Side-chain swaps in a minibinder against a SnoaL-like domain-containing protein

The target is a SnoaL-like domain-containing protein, with the sequence: MSTTSTETETETEAETETEASVAAGVHRAVAAYAQALDAGRTDDLADLFAPDGVAEIAGMATFEGQDAIREGFAGFAPAAPQLHLVANTVLTSYTDEEATAVSDLAFFQRGESGWTVQLVGRYDDTLGLHDGVWKFRRRVTTFRS

The starting minibinder has the sequence: MKLNVSDIIVRLIHAIDTGDEEELERLLKYIKENDVFPDKGFREKVIEVIEEALEEVRAAKAQ

Predicted complex (target, then binder):
């Protein structure tokens, strides 16, 4: 009987379960951000960040801490229907308490002629586990021209 | 119609991408005349971005 083979499979399964658990938490945070932003739920948006979390719009803004994020993002409250569609989320590093991820985004707004894509962009994320909830430690939004 | 921050960012990026001097000038005027940005640091940074873009567009047209 080979104990090495069994131990290797068990360790691989534990690593796979850890990755899946972290990925689930990261994907939930990424999706919740888009939902809160498009709904104008600025308090919920700020709560997706750690207390000292940072939201950055590359070349345009940096908001440090939940209060600054809440205040800064109040200006993004939608006046008309909008949609941040987020996809291709890849977990680029992880532990059971910290993670990095990248995502693609397309930002749509509804005008008189219907829905059109306005911006294409990318999120670069660092997340941490805070009281059992995965939260952004830093999110950098970059728009592709 | 009143523009929010998202509207400003969309139009700004499009104007930079197309070298649209008139749109950049319209956005700068709008931001100065309307209280769009709750965060003053963000407002000032966006104004700086527009002014730099205007300088670049004007320099390119002088070529």
């Amino acid at each position: 009987m080979s104990t090495t083979s069994t131990e290797t499979e068990t360790e691989t399964e534990a690593e796979t379960e850890t990755e899946a658990s972290v990925a689930a938490g990261v994907h939930r945070a990424v999706a919740a951000y888009a939902q809160a932003l498009d709904a104008g739920r600025t308090d919920d948006l700020a709560d997706l960040f750690a207390p000292d979390g940072v939201a950055e719009i590359a070349g345009m803004a940096t908001f440090e801490g939940q209060d600054a994020i809440r205040e800064g993002f109040a200006g993004f409250a939608p006046a008309a229907p909008q949609l941040h569609l987020v996809a291709n989320t890849v977990l680029t590093s992880y532990t059971d308490e910290e993670a990095t991820a990248v995502s693609d985004l397309a930002f749509f707004q509804r005008g008189e002629s219907g829905w059109t894509v306005q911006l294409v962009g990318r999120y670069d994320d660092t997340l941490g586990l805070h009281d059992g909830v995965w939260k952004f430690r830093r999110r950098v939004t970059t728009f592709r021209s | 119609m009143k523009l929010n921050v998202s509207d400003i960012i969309v139009r700004l990026i499009h104007a930079i991408d197309t070298g649209d001097e008139e749109e950049l000038e319209r956005l700068l005027k709008y931001i100065k005349e309307n209280d769009v940005f709750p965060d003053k640091g963000f407002r000032e940074k966006v104004i700086e971005v527009i002014e730099e873009a205007l300088e670049e567009v004007r320099a390119a047209k002088a070529q």

All structures and binding effects described here come from computation rather than measurement.

The first step is D7E+I13L, in the binder's first helix. D7 hydrogen-bonds to target Q109, and I13 rests against target M60, L119 and F143. Following these swaps, the binder is predicted to bind more weakly, so the starting sequence remains the working design. L13 keeps the same partners, but E7 only grazes target A79 and Q109, and binder D17 leaves target S145. The longer acid may be poorly placed for the hydrogen bond, although the two swaps cannot be separated.

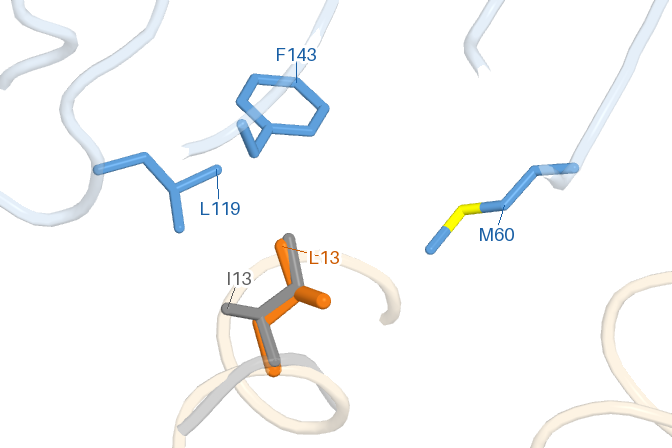
I13L beside target M60, L119 and F143, with the old side chain in gray, the new one in orange and target residues in blue. These views use one predicted model apiece and draw its polar contacts as dashes; the discussion ignores those that don't recur across predictions.

Next comes S6F+F42I. Binder S6 lightly brushes target G75, F76, Q82 and F107, while F42, in the third helix, sits among target I57, M60, A61, F63 and F76. The variant's predicted affinity, set against the working design, comes out far behind. No reliable bound arrangement emerges. Crowding at position 6, loss of the ring at 42, or both could be responsible.

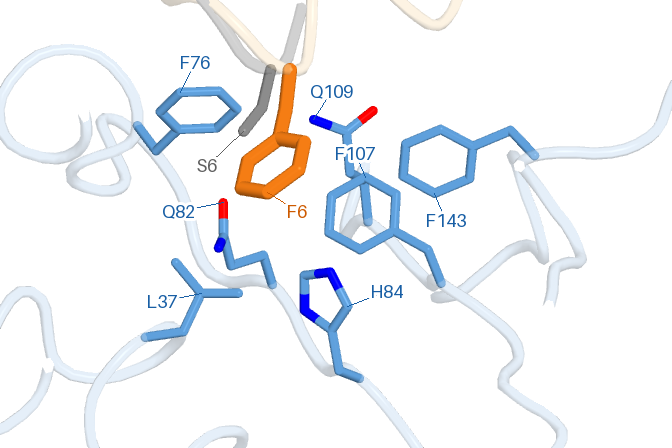
S6F among target residues including F76, Q82, H84 and F107.

D7A+D39M replaces two binder acids: D7, the partner of target Q109, and D39, a loop residue lying against target F63. In the model, this variant engages the target much less strongly than the working design does. A7 has no lasting contact, M39 meets target F63 and E71, and binder I9 and F42 lose target F143 and M60, respectively. The missing hydrogen bond and looser nonpolar packing probably both matter.

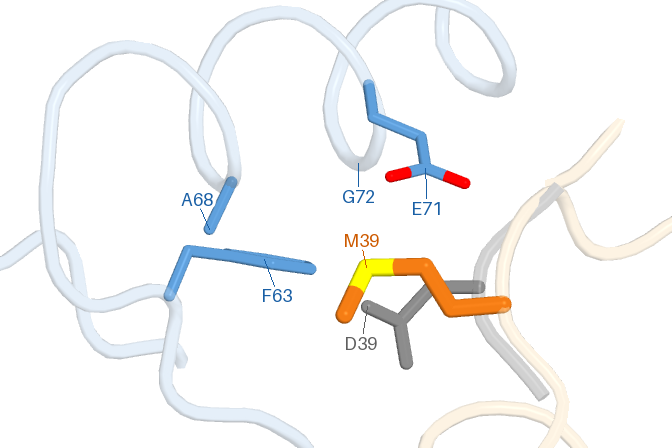
D39M with target F63, A68, E71 and G72.

K45R+V46I alters the binder's third helix, where K45 lies against target G59 and M60 and V46 makes no consistent contact. In predicted binding, the variant is improved, and it becomes the working design. R45 hydrogen-bonds to the backbone of target G59 while staying against M60, which I46 now reaches too. The extra reach of these side chains seems to outweigh two costs: binder I9 loses target F143, and binder D39 sits near the like-charged target E71.

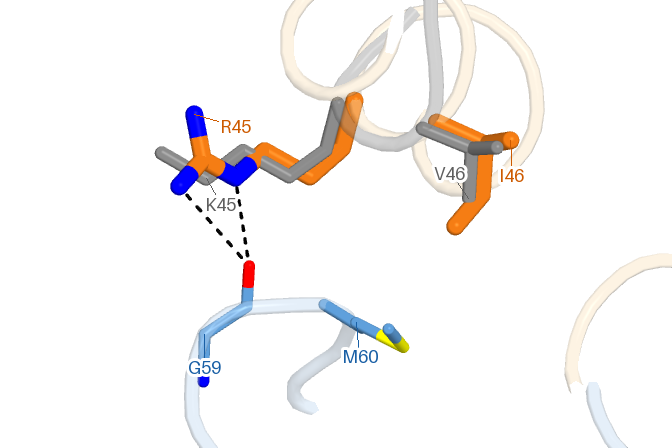
K45R+V46I beside target G59 and M60.

The following step is H14N+F42L. Binder H14 leans on target Q118 and hydrogen-bonds to its backbone, and F42 contacts target M60, A61, F63 and F76. With these swaps in place, the target is predicted to be engaged far worse than by the working design. The model finds no dependable placement for the binder, perhaps because smaller side chains replace rings at two separate parts of the interface.

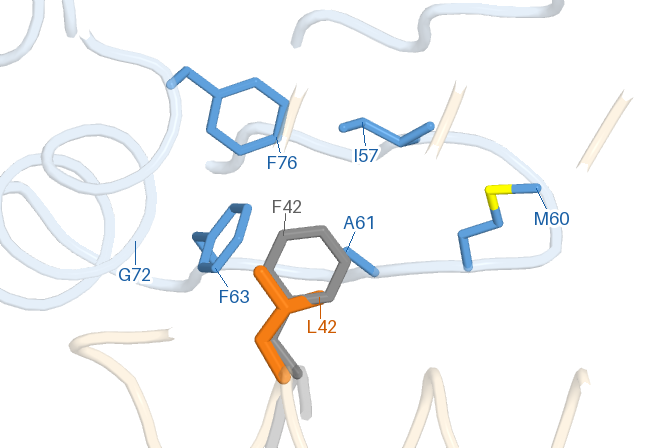
F42L with target I57, M60, A61, F63, G72 and F76.

P38Y+D39N changes the binder loop. P38 sits against target E71, A74 and G75, and D39 touches target F63 close to E71. The modelled interaction loses a great deal of strength against the working design. The bound position is too uncertain to yield contacts. A bulky tyrosine may not fit where proline meets the target helix, and the loop also gives up proline's rigidity.

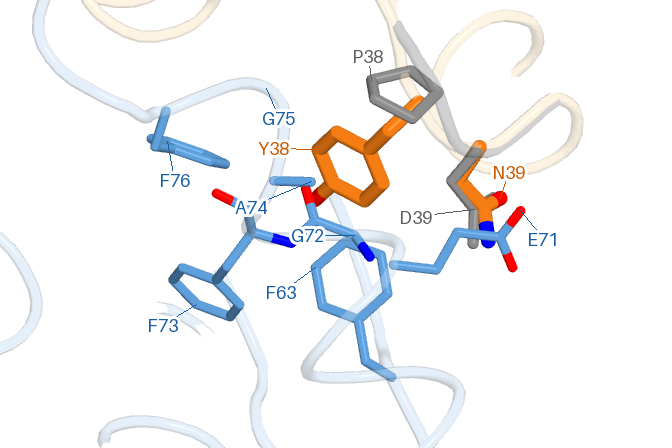
P38Y+D39N laid onto the earlier design's pose, with target F63 and E71 through F76.

In D17A+F42W, the binder residues replaced are D17, which touches target S145, and F42, which meets target M60, A61, F63 and F76. Following the swaps, the binder is expected to bind more weakly. A17 scarcely reaches S145. W42 hydrogen-bonds to the backbone of target M60 and extends to G72, but binder D39 loses target F63 and binder P38 loses target A74. The larger ring may be displacing the neighboring loop.

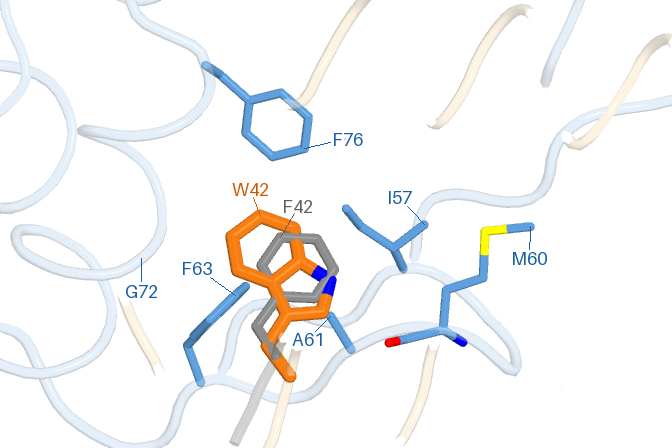
F42W among target I57, M60, A61, F63, G72 and F76.

S6M+D39N acts on binder S6, which only skims target F76, Q82 and F107, and on D39, still beside target F63 and E71. The computed affinity comes out ahead of the working design's, and both swaps are carried forward. M6 settles against target F76 and F107, N39 keeps F63 and hydrogen-bonds to E71, and binder I9 regains target F143. Methionine plausibly fills a nonpolar gap while the amide removes a charge repulsion. This also points to P38Y as the likelier problem in the earlier loop variant.

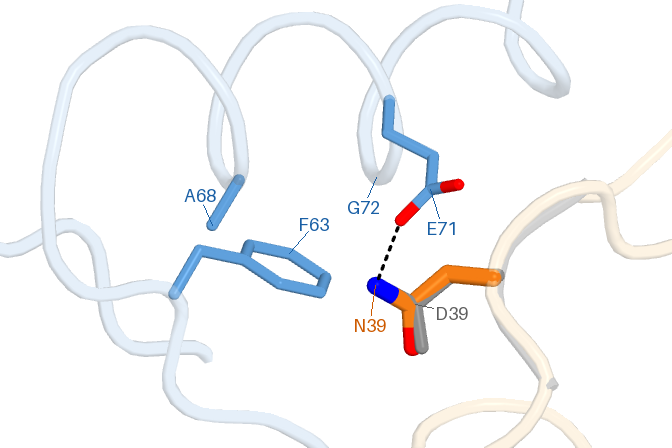
D39N beside target F63, A68, E71 and G72.

The next pair is I13T+V36M. Binder I13 contacts target M60, L119 and F143, whereas V36, in the loop, just brushes target G75. The variant is predicted to engage the target less strongly than the working design does. M36 remains peripheral. T13 picks up target R144 and S145 but loses M60, as does binder F42. Despite new contacts nearby, a small polar side chain probably covers this hydrophobic patch less well.

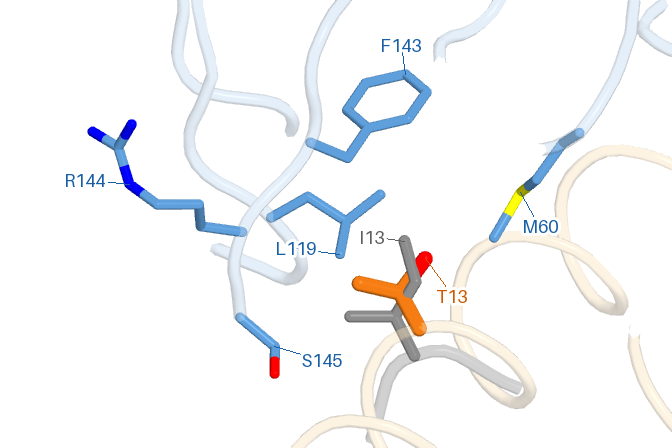
I13T with target M60, L119, F143, R144 and S145.

M6K+D17N concerns binder M6, against target F76 and F107, and D17, against target S145. The variant's modelled binding is impaired. Both new residues keep those partners, and K6 adds a hydrogen bond to target H84, but binder I9 loses target F143. Placing a charge among aromatic rings may cost more than the hydrogen bond returns.

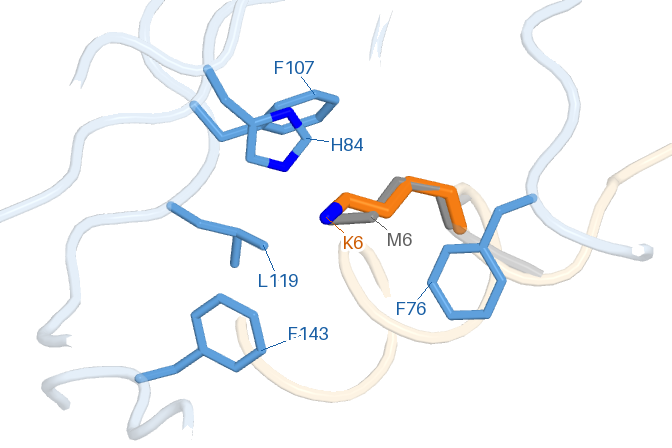
M6K among target F76, H84, F107, L119 and F143.

V5A+N39A shortens two binder side chains. V5 lies on target G75 and F76, with a backbone hydrogen bond to G75, and N39 touches target F63 and hydrogen-bonds to E71. With both alanines in place, predicted engagement is worse than for the working design. The backbone bond survives, but the bond to E71 goes, and binder I9 and F42 lose target F143 and M60, respectively. The smaller residues may seat the binder less snugly.

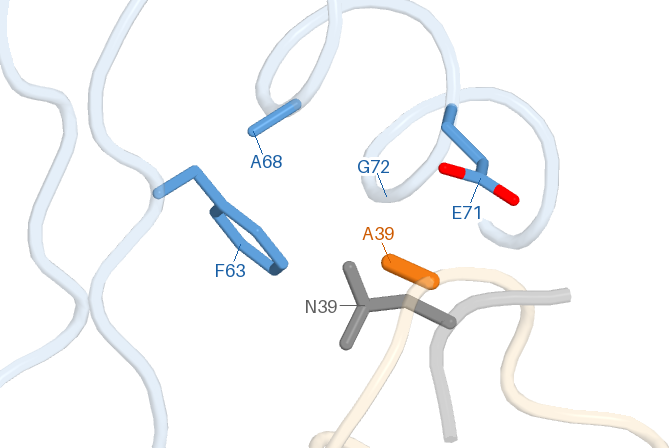
N39A with target F63, A68, E71 and G72.

N39A+F42M again replaces the binder's partner for target F63 and E71, now together with the ring that meets target M60, A61, F63 and F76. The computed interaction loses strength against the working design. A39 retains only target F63, and M42 only target A61. Although hydrophobic, methionine apparently cannot reproduce the broad, flat face of phenylalanine.

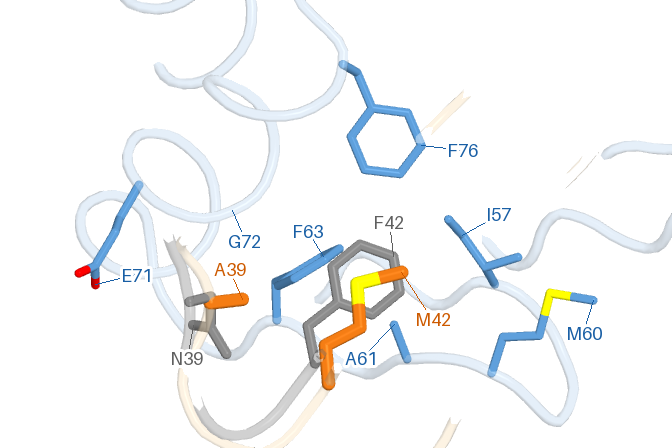
N39A+F42M with target residues including M60, A61, F63, E71 and F76.

V5I+M6V changes neighbors in the binder's first helix: V5, on target G75 and F76, and M6, on target F76 and F107. Following these swaps, the binder is predicted to bind much more weakly. The side chains keep their partners, yet the backbone hydrogen bond to target G75 disappears, as does the bond from binder N39 to target E71. Added bulk at 5 or branching at 6 may shift the helix against the target.

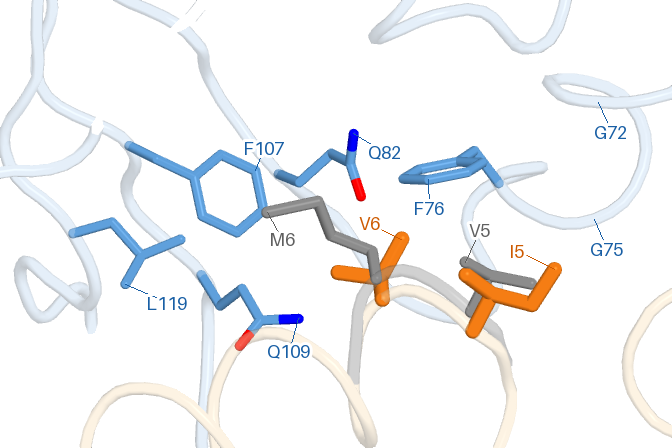
V5I+M6V with target residues including G75, F76, Q82 and F107.

V5A+N39P returns to binder V5, beside target G75 and F76, and N39, beside target F63 and E71. The expected affinity, set against the working design, comes out far behind. A5 preserves valine's contacts, but P39 trades target E71 for G72, and binder P38 comes away from target A74 and G75. Since V5A+N39A costs less in the same background, the added proline probably distorts the loop.

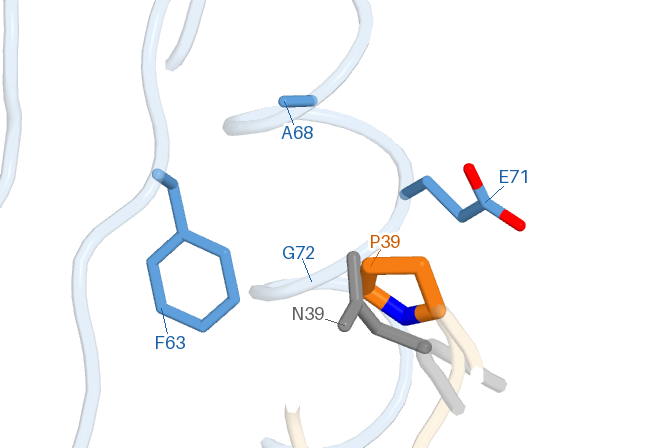
N39P beside target F63, A68, E71 and G72.

Another step tests N4F+V10M. Binder N4, just before the first helix, hydrogen-bonds to the backbone of target A77, and V10 fits against target F107, Q118 and L119. The modelled variant engages the target far less strongly than the working design does. F4 touches target A79 without the hydrogen bond, M10 loses F107, and binder H14 and F42 also shed packing contacts. A lost polar anchor and an overlong side chain at 10 are both plausible causes.

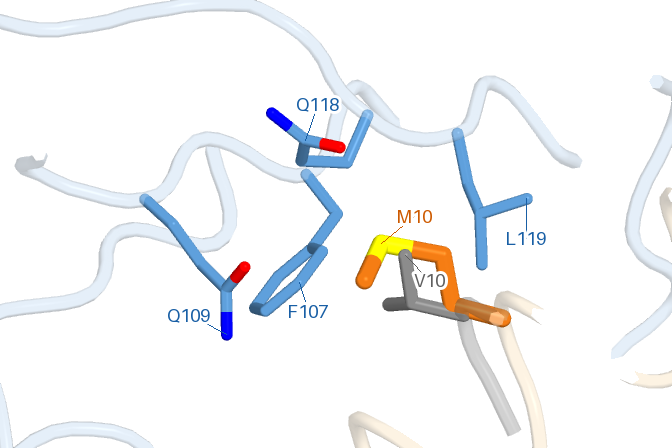
V10M with target F107, Q109, Q118 and L119.

L12M+V49I involves two binder residues in marginal contact: L12, in the first helix, with target M60, and V49, in the third, with target G59. Predicted binding is improved, and the variant becomes the working design. M12 now rests against M60, while I49 stays at the edge. Binder N4 gains a hydrogen bond to the backbone of target F76 and binder M6 reaches target F143, though binder D17 and N39 release target S145 and E71, respectively. Fuller enclosure of target M60 is a likely reason, but neither swap is tested alone.

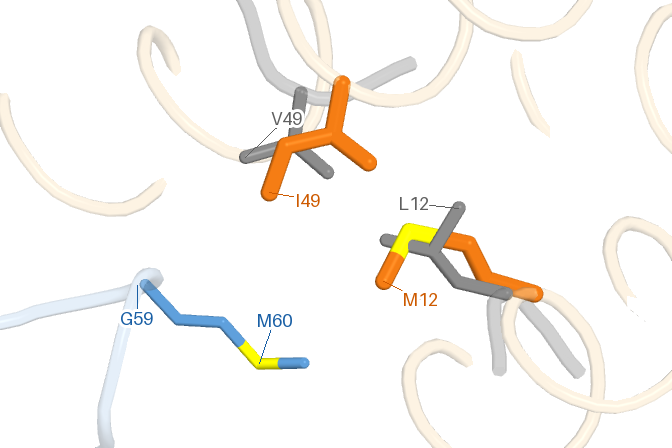
L12M+V49I beside target G59 and M60.

V5A+N39V replaces binder V5, on target G75 and F76, and N39, which now touches only target F63. With these swaps in place, the target is expected to be engaged worse than by the working design. A5 keeps the same contacts and V39 adds target E71, but binder P38 loses target E71 and A74, and binder I13 loses target M60. The local contacts do not explain the decline, which may reflect a wider shift.

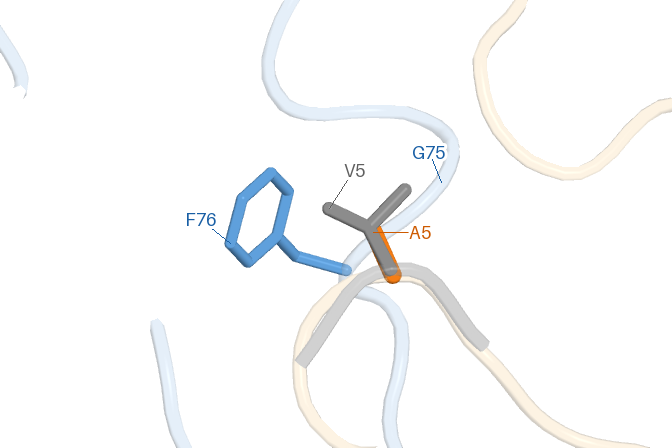
V5A beside target G75 and F76.

I9S+F42D substitutes binder I9, which contacts target M60, F76 and F143, and F42, which contacts target I57, M60, A61, F63 and F76. The predicted interaction loses much of its strength against the working design, and no trustworthy complex is obtained. A small hydroxyl side chain and a charged acid presumably make poor partners for this nonpolar surface.

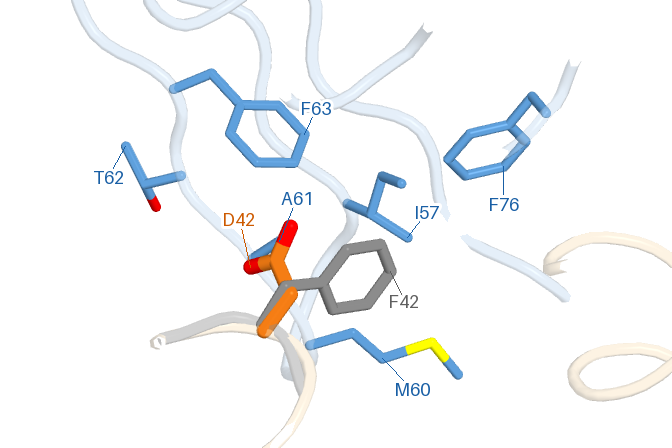
F42D laid onto the earlier design's pose, with target residues including I57, M60, F63 and F76.

V5A+M6S trims binder V5, on target G75 and F76, and M6, on target F76, F107 and F143. Following the swaps, the binder is computed to bind far more weakly, with no well-defined position on the target. The starting design tolerates S6 beside V5, so shrinking both together may leave too little surface against target F76.

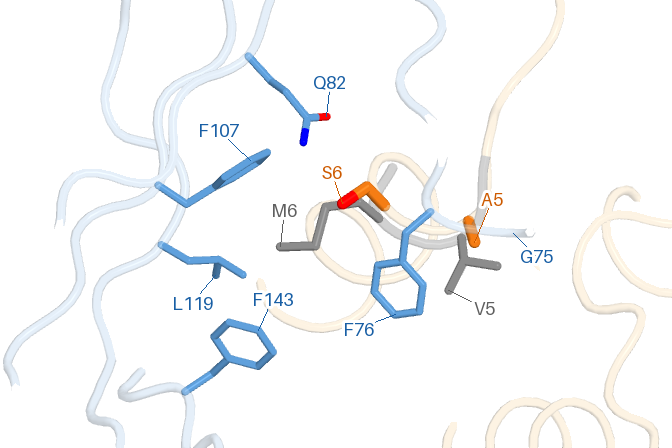
V5A+M6S laid onto the earlier design's pose, with target residues including G75, F76, F107 and F143.

The best design overall carries S6M+L12M+D39N+K45R+V46I+V49I. It is predicted to bind far better than the start, through a confidently modelled interface, and its sequence is: MKLNVMDIIVRMIHAIDTGDEEELERLLKYIKENDVFPNKGFRERIIEIIEEALEEVRAAKAQ

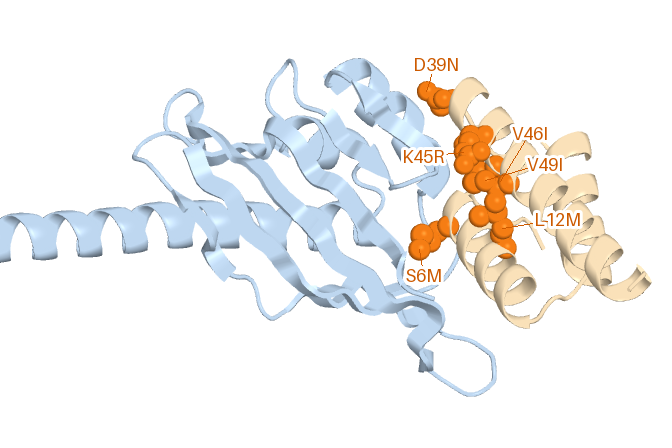
The whole final complex, with the target in pale blue, the binder in pale orange and side chains that differ from the start as orange spheres.

The predictions favor a binder that covers the target's hydrophobic surface with closely fitted side chains, although paired swaps make each positional preference an inference. On the binder's first helix, this means valine at 5, a flexible, uncharged methionine at 6 against target F76 and F107, and branched aliphatic residues at 9, 10 and 13. On the third helix, phenylalanine at 42 is favored over every replacement tried. Target M60 is a central contact, surrounded by binder I9, M12, I13, F42, R45 and I46.

Around this core, the favored design makes hydrogen bonds to the target backbone from binder N4, H14, R45 and the main chain of V5, and to target Q109 from binder D7. Its loop has proline at 38 and a neutral asparagine at 39, near the acidic target E71. The predictions argue against charged or small polar residues in the hydrophobic contacts, against new aromatic rings at binder positions 4, 6 and 38, and against a second proline in the loop. They also give little reason to accept a new hydrogen bond when it comes at the expense of the surrounding fit.